# Designing a minibinder against Pmp20

The target is peroxisomal membrane associated protein 20 (Pmp20) from Schizosaccharomyces pombe.

Target sequence: MVAVGSTLPKVTLWENKPEEVVEFPSQGKFIIVGVPGAFTPPCSSQVPGYIANEKQFAAKGISGIYVVAVNDVFVTKAWKKSFDGGEQSGVHFVADWNGEFTKAFDAGFDASGLLGPLRSKRYAAVVENGKVVKVFIENEVTDVDISSADKVLSSL

Starting binder sequence: MRIYIEVEITDPKTGDMWVYFFSQDSPELLEELLKILMQRIKKKGVDKIEVRVRADDPEKARELAELIVRIFKELGFTNIRVEIRGNEIRVTAEFE

Structure prediction before any mutation:
């Protein structure tokens, strides 16, 4: 499981287009939201809360929100656009196309029954000054509960 | 039947507090999860931990408190303190 007190894996992640690398802030607070897959119903029900609450997260000192999925960047970009206000949103839709970040972050599970051999568990992580300080881990990958925007926001 | 668990630990070097938040429907998986987590926390040299649980009813809360105390004792934590308020429990411990 994702470890509090750890630093983030040094693994390349992508957003928006091929060759565009994600750079996580080294200072301040931000959120990583790990999801099993773009376009799936539970993930698509979770993300609007983060988009709708961007200002409230910012008021709590959150400089960015990074939704990470084991998908390629073409999928994550299309997924972002599929939400009302998604294209204008400051929420990052991040591609972990080969699952290496998810594996190194100890957040992977075998989704061979539906999605593919490696997917991300559902979690949220608050990162402060390069270290994981809070982790929210769902009971089941299909649950949107403790990792929902409202639950994470209320903890800040 | 949802159980909400917060595990708060203190970094012994900096005094910073770190928190895990879990939700669980399965008491069997909860025990396994807590054992793995507490072993990892002990390996990091953590000397103080607090676990907060919210259960469906006071009887289940007491059962979970007993489970947490057993796990803390197995891992060598001491000064184990339990507070129970209805459906909510708080268990704190220190490593000696």
């Amino acid at each position: 499981m994702v470890a509090v007190g750890s630093t983030l894996p040094k693994v390349t992640l992508w957003e928006n287009k091929p060759e565009e690398v994600v750079e996580f802030p080294s200072q301040g607070k931000f959120i990583i939201v790990g999801v099993p897959g773009a376009f799936t119903p539970p993930c698509s029900s979770q993300v609007p809360g983060y988009i709708a609450n961007e200002k409230q997260f910012a008021a709590k000192g959150i400089s960015g929100i990074y939704v990470v999925a084991v998908n390629d960047v073409f999928v994550t970009k299309a997924w972002k656009k599929s939400f009302d206000g998604g294209e204008q949103s400051g929420v990052h839709f991040v591609a972990d196309w080969n699952g290496e970040f998810t594996k190194a972050f100890d957040a992977g599970f075998d989704a061979s029954g539906l999605l593919g051999p490696l997917r991300s568990k559902r979690y949220a992580a608050v990162v402060e000054n390069g270290k994981v300080v809070k982790v929210f881990i769902e009971n089941e990958v299909t649950d949107v509960d403790i990792s929902s925007a409202d639950k994470v926001l209320s903890s800040l | 039947m949802r159980i909400y668990i917060e595990v708060e630990i203190t970094d012994p070097k900096t005094g910073d507090m770190w928190v895990y938040f879990f939700s669980q429907d399965s008491p069997e998986l909860l025990e396994e999860l807590l054992k793995i987590l507490m072993q990892r926390i002990k390996k990091k040299g953590v000397d103080k931990i607090e676990v907060r649980v919210r259960a469906d009813d006071p009887e289940k809360a007491r059962e979970l408190a007993e489970l947490i105390v057993r796990i803390f004792k197995e891992l060598g934590f001491t000064n184990i303190r339990v507070e129970i308020r209805g459906n909510e429990i708080r268990v704190t411990a220190e490593f000696e």

All structures and outcomes here are computed predictions rather than measurements, so real binding may differ.

## Trial 1: S23Q

Problem: What does S23Q, on the binder's second strand, do to the starting design?

Solution: Predicted binding is essentially unchanged. S23 only grazes the target, whereas the longer Q23 hydrogen-bonds to target E138 and the backbone of N139. Losses elsewhere, including binder F21 against target I146, may offset these gains. The starting sequence remains the working design.

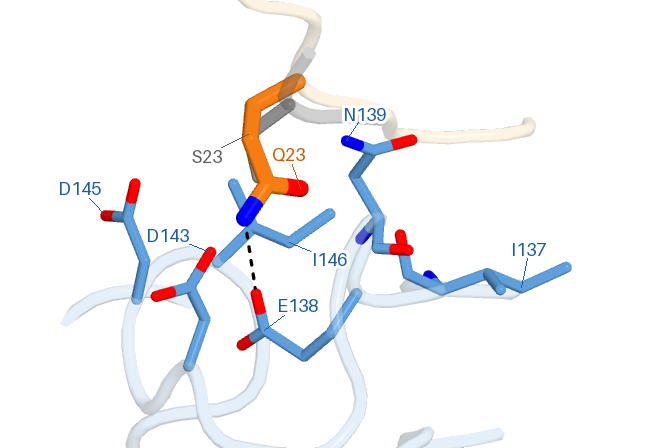
S23Q, with the old side chain in gray, the new one in orange, and target residues including E138, N139 and I146 in blue. Dashes in these pictures mark polar contacts in a single prediction; the text goes by what most predictions agree on, which may be fewer bonds.

## Trial 2: D16T

Problem: How does the working design respond when D16T removes a negative charge from its second strand?

Solution: The modelled interface deteriorates sharply, and the binder has no reliable placement. D16 has no steady target partner, so contacts do not explain the loss. The replacement is dropped.

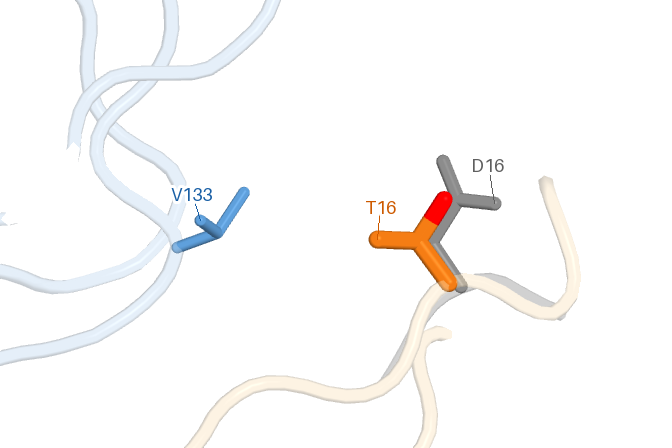
D16T, shown with target V133.

## Trial 3: D16E

Problem: What if D16E keeps that charge and lengthens the side chain?

Solution: This replacement is predicted to boost binding. E16 forms a salt bridge with target K131, which D16 lacks. The extra methylene probably brings the carboxylate within reach of the lysine. E16 enters the working design.

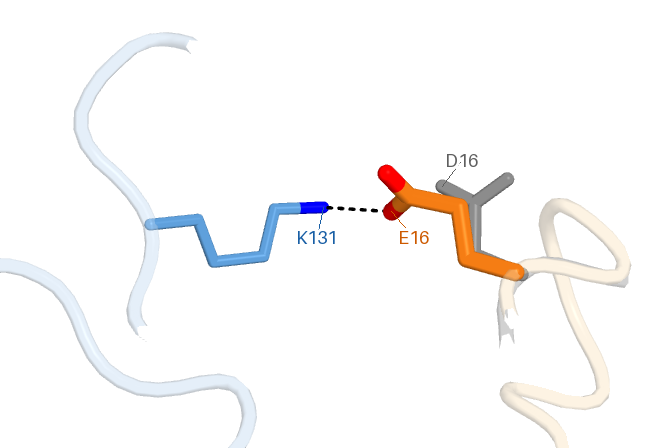
D16E, shown with target K131.

## Trial 4: E16F

Problem: How does an aromatic ring fare at the same position, in E16F?

Solution: It underperforms badly in silico. Phenylalanine cannot form the salt bridge to target K131, and no dependable complex emerges. Both uncharged replacements do poorly here, suggesting that negative charge matters. E16 stays.

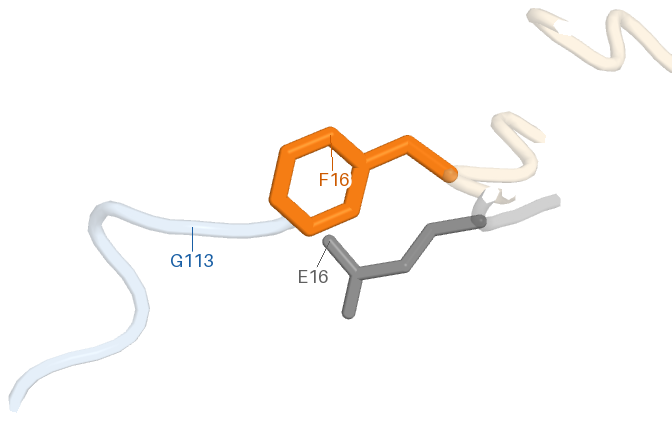
E16F, with the old binder overlaid on the new pose and target G113 drawn.

## Trial 5: Y4E

Problem: What follows from Y4E, which puts an acid on the binder's first strand?

Solution: Predicted binding is greatly reduced, and the binder's position becomes uncertain. Y4 hydrogen-bonds to target D145 and rests against both D145 and I146. Glutamate gives up the ring and probably repels the aspartate. The working design keeps Y4.

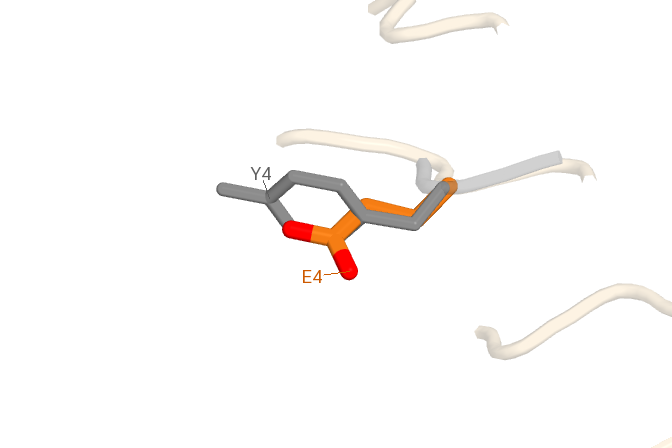
Y4E, with the old binder overlaid on the new pose and no target residue near enough to draw.

## Trial 6: Q24S

Problem: What happens when Q24S shortens a side chain on the binder's second strand?

Solution: The modelled interaction gets much weaker, with no trustworthy bound arrangement. Q24 only brushes target N139, so its contacts do not account for a change this large. Serine is not adopted.

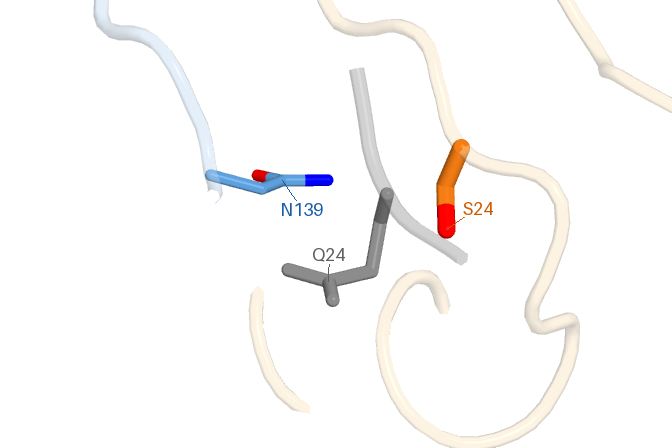
Q24S, shown with target N139.

## Trial 7: F21W

Problem: What is the effect of F21W, which enlarges a ring midway along the binder's second strand?

Solution: It is predicted to diminish binding severely, leaving the docking unresolved. F21 lies against target K134, F136 and S155, while its backbone pairs with target V135 and I137. The bulkier indole may not fit without disturbing this pairing of strands. F21 is retained.

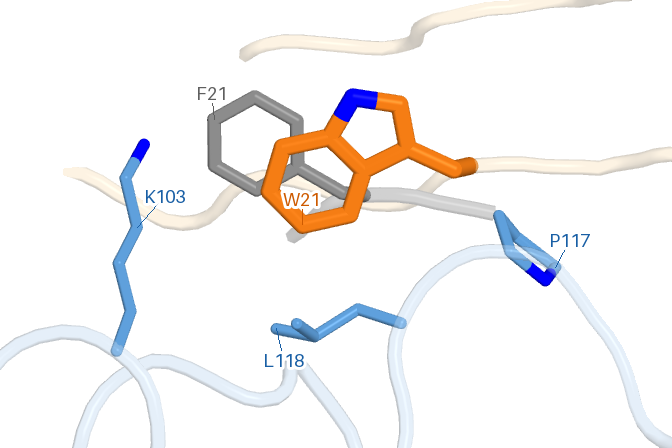
F21W, with the old binder overlaid on the new pose and target K103, P117 and L118 drawn.

## Trial 8: Q24I

Problem: How does a branched, nonpolar side chain compare with glutamine, in Q24I?

Solution: The two perform about equally in silico. Like Q24, I24 only skims target N139. Binder S23 gains a hydrogen bond to target D145, while binder D25 loses one to target N139 and binder I9 leaves target V4. These shifts may cancel out, and the working design stays as it is.

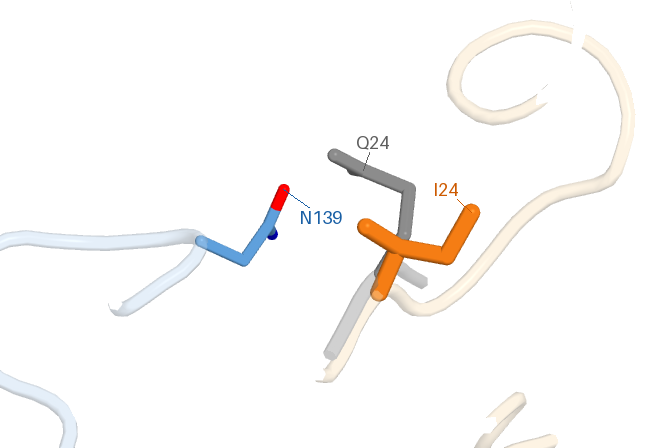
Q24I, shown with target N139.

## Trial 9: Q24V

Problem: What about Q24V, which puts a smaller branched residue there?

Solution: Predicted binding is improved, although V24 has no steady target contact in this model. The bond from binder S23 to target D145 appears again, but isoleucine also produces it, so it cannot be the whole explanation. Valine may support the strand's shape with less bulk than isoleucine. V24 is carried forward.

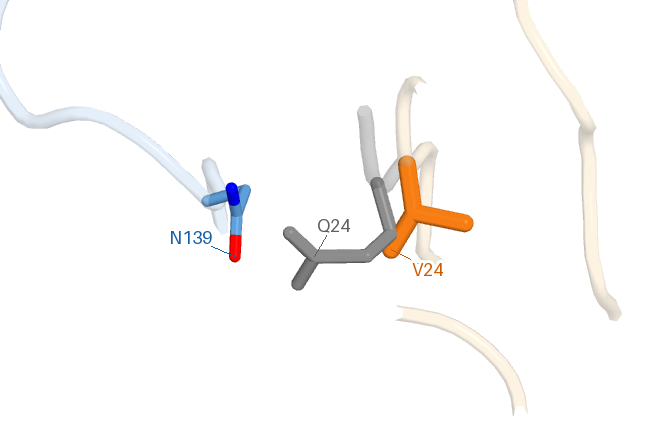
Q24V, shown with target N139.

## Trial 10: R2K

Problem: What comes of R2K, an exchange of positive residues near the binder's N-terminus?

Solution: The modelled interaction gets weaker. R2 forms a salt bridge with target D145, whereas K2 pairs with target D143. Binder S23 also loses its bond to D145, and binder Y4 its contact with target I146. Arginine's longer reach and broad charged tip may hold this patch together better, and R2 stays.

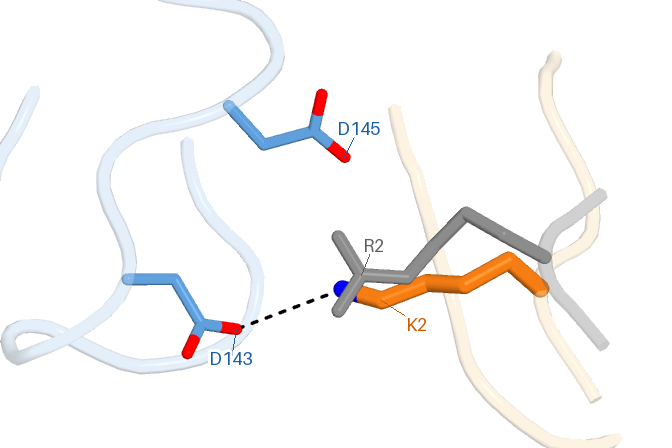
R2K, shown with target D143 and D145.

## Trial 11: Y20I

Problem: How does the design fare when Y20I makes an aromatic position on its second strand aliphatic?

Solution: The modelled interface deteriorates markedly. Y20 nestles among target M1, A3, V4 and V135 and hydrogen-bonds to the V4 backbone. I20 keeps only the packing against V4, and neighbouring binder F21 loses target K134 and I146. This site seems to need tyrosine's broad ring, its hydroxyl, or both. Y20 is kept.

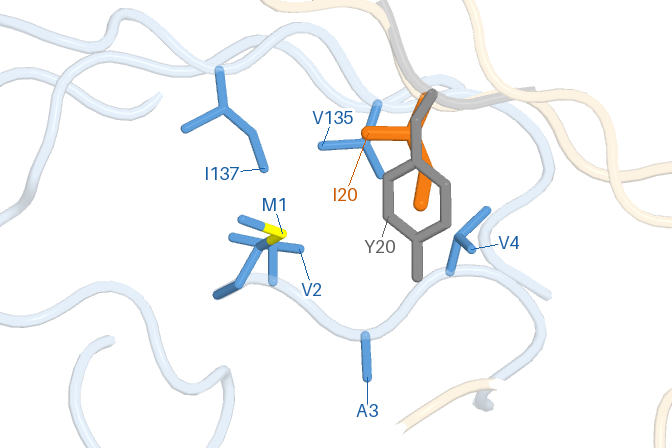
Y20I, with target residues including M1, A3, V4 and V135.

## Trial 12: W18Y and K44R

Problem: What results from combining W18Y on the binder's second strand with K44R on its first helix?

Solution: The pair outperforms the working design in silico. Y18 covers target V4, G5 and V133 as W18 does, but no longer leans on target K131. R44, like K44, hydrogen-bonds to the backbone of target V4. Such similar contacts offer no clear cause, and neither replacement can be credited alone. Both are adopted.

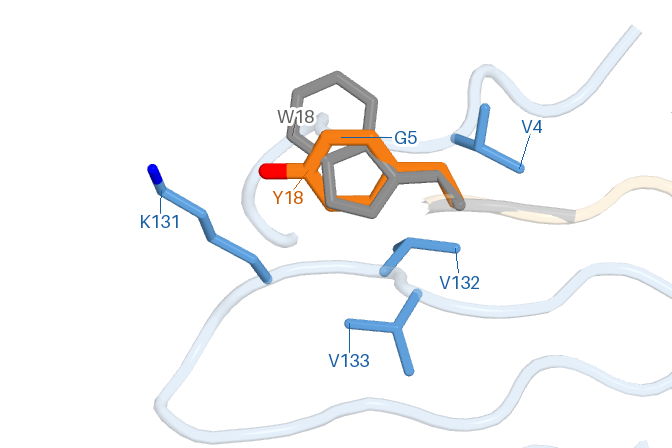
W18Y, with target residues including V4, G5, K131 and V133.

## Trial 13: I36Q

Problem: What does I36Q do by making a position on the binder's first helix polar?

Solution: Predicted binding stays about level. I36 scarcely reaches target M1, and Q36 has no steady partner. Binder R44 loses its bond to the backbone of target V4 at no evident net cost. The replacement is set aside.

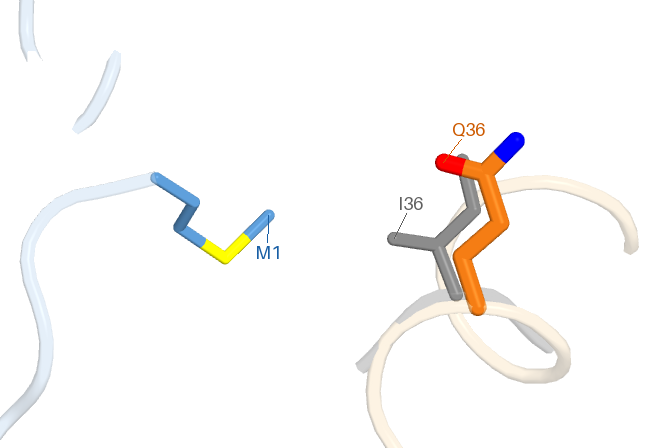
I36Q, shown with target M1.

## Trial 14: Y18W and F21W

Problem: How do two tryptophans on the binder's second strand, Y18W and F21W, perform together?

Solution: Predicted binding is heavily reduced, and the binder cannot be placed with confidence. In the working design, Y18 covers target V4, G5 and V133, and F21 meets target K134, F136, I146 and S155. Earlier designs tolerate W18, while F21W alone causes a similar collapse, so W21 is the likelier cause. Neither replacement is kept.

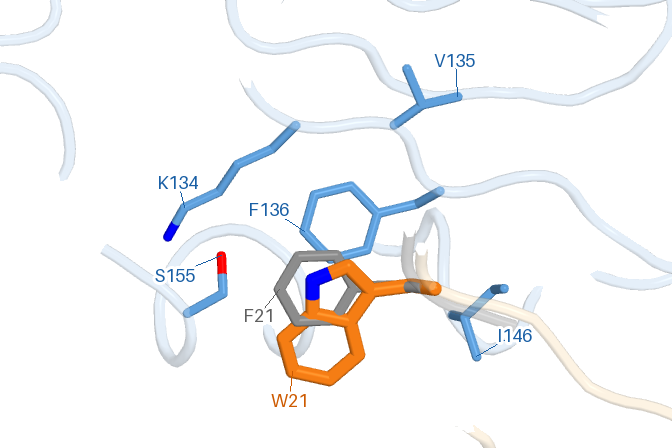
F21W, with target residues including K134, F136, I146 and S155.

## Trial 15: I36E

Problem: What happens when I36E places a negative charge on the binder's first helix?

Solution: The modelled interface improves. E36, like I36, has only marginal contact with target M1, while binder V24 now settles against target N139. Since glutamine makes no difference here, the charge may help indirectly, though the contacts do not show how. E36 joins the working design.

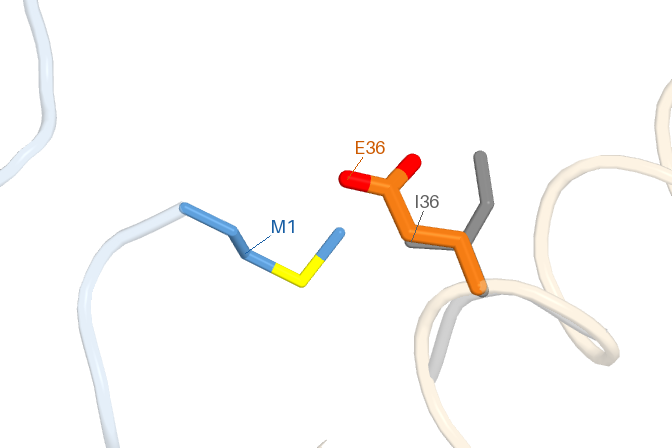
I36E, shown with target M1.

## Trial 16: L37Y

Problem: How does L37Y, which adds a ring at the next helix position, affect the design?

Solution: It underperforms in silico. Y37 presses against target M1, which L37 hardly reaches. However, binder Y20 loses target A3, and binder F22 loses target M1 and I137. The larger side chain probably displaces these rings, a cost that new contacts with target N139 and D143 do not appear to repay. L37 stays.

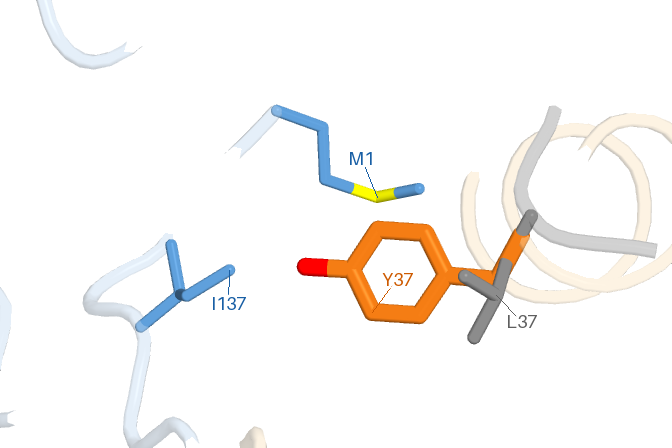
L37Y, shown with target M1 and I137.

## The resulting design

The best design carries D16E, W18Y, Q24V, I36E and K44R. It far outperforms the starting design in silico, and its interface is predicted with confidence.

Final binder sequence: MRIYIEVEITDPKTGEMYVYFFSVDSPELLEELLKELMQRIKKRGVDKIEVRVRADDPEKARELAELIVRIFKELGFTNIRVEIRGNEIRVTAEFE

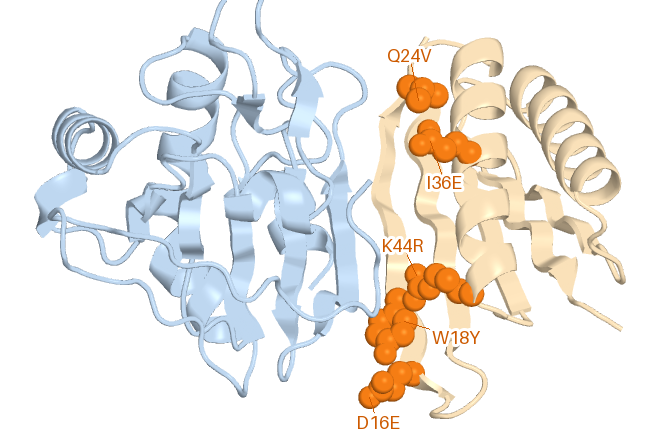
The whole final complex, with the target in pale blue, the binder in pale orange and the side chains that differ from the start as orange spheres.

## What does this target want from a binder?

The predictions favor a binder strand that pairs with the target's own, through backbone hydrogen bonds from binder V19 and F21 to target V133, V135 and I137. Aromatic side chains line this strand. Binder Y18, Y20 and F22 cover the target's N-terminal residues and the adjacent strand, while F21 fits against target K134, F136, I146 and S155.

Around this core, the models prefer glutamate at binder position 16 to reach target K131, and binder R2, Y4 and S23 to engage target D145. They also favor valine at binder position 24 and glutamate at 36, for less clear reasons. Binder R44 bonds to the backbone of target V4, but its advantage is seen only in combination with Y18.

The predictions argue against enlarging binder F21 to tryptophan or L37 to tyrosine, and against trading Y20 for isoleucine or Y4 for glutamate. They also disfavor uncharged residues at position 16, serine at 24 and lysine at 2. An added contact is not enough in itself, since the favored designs also preserve the aromatic packing along the paired strand.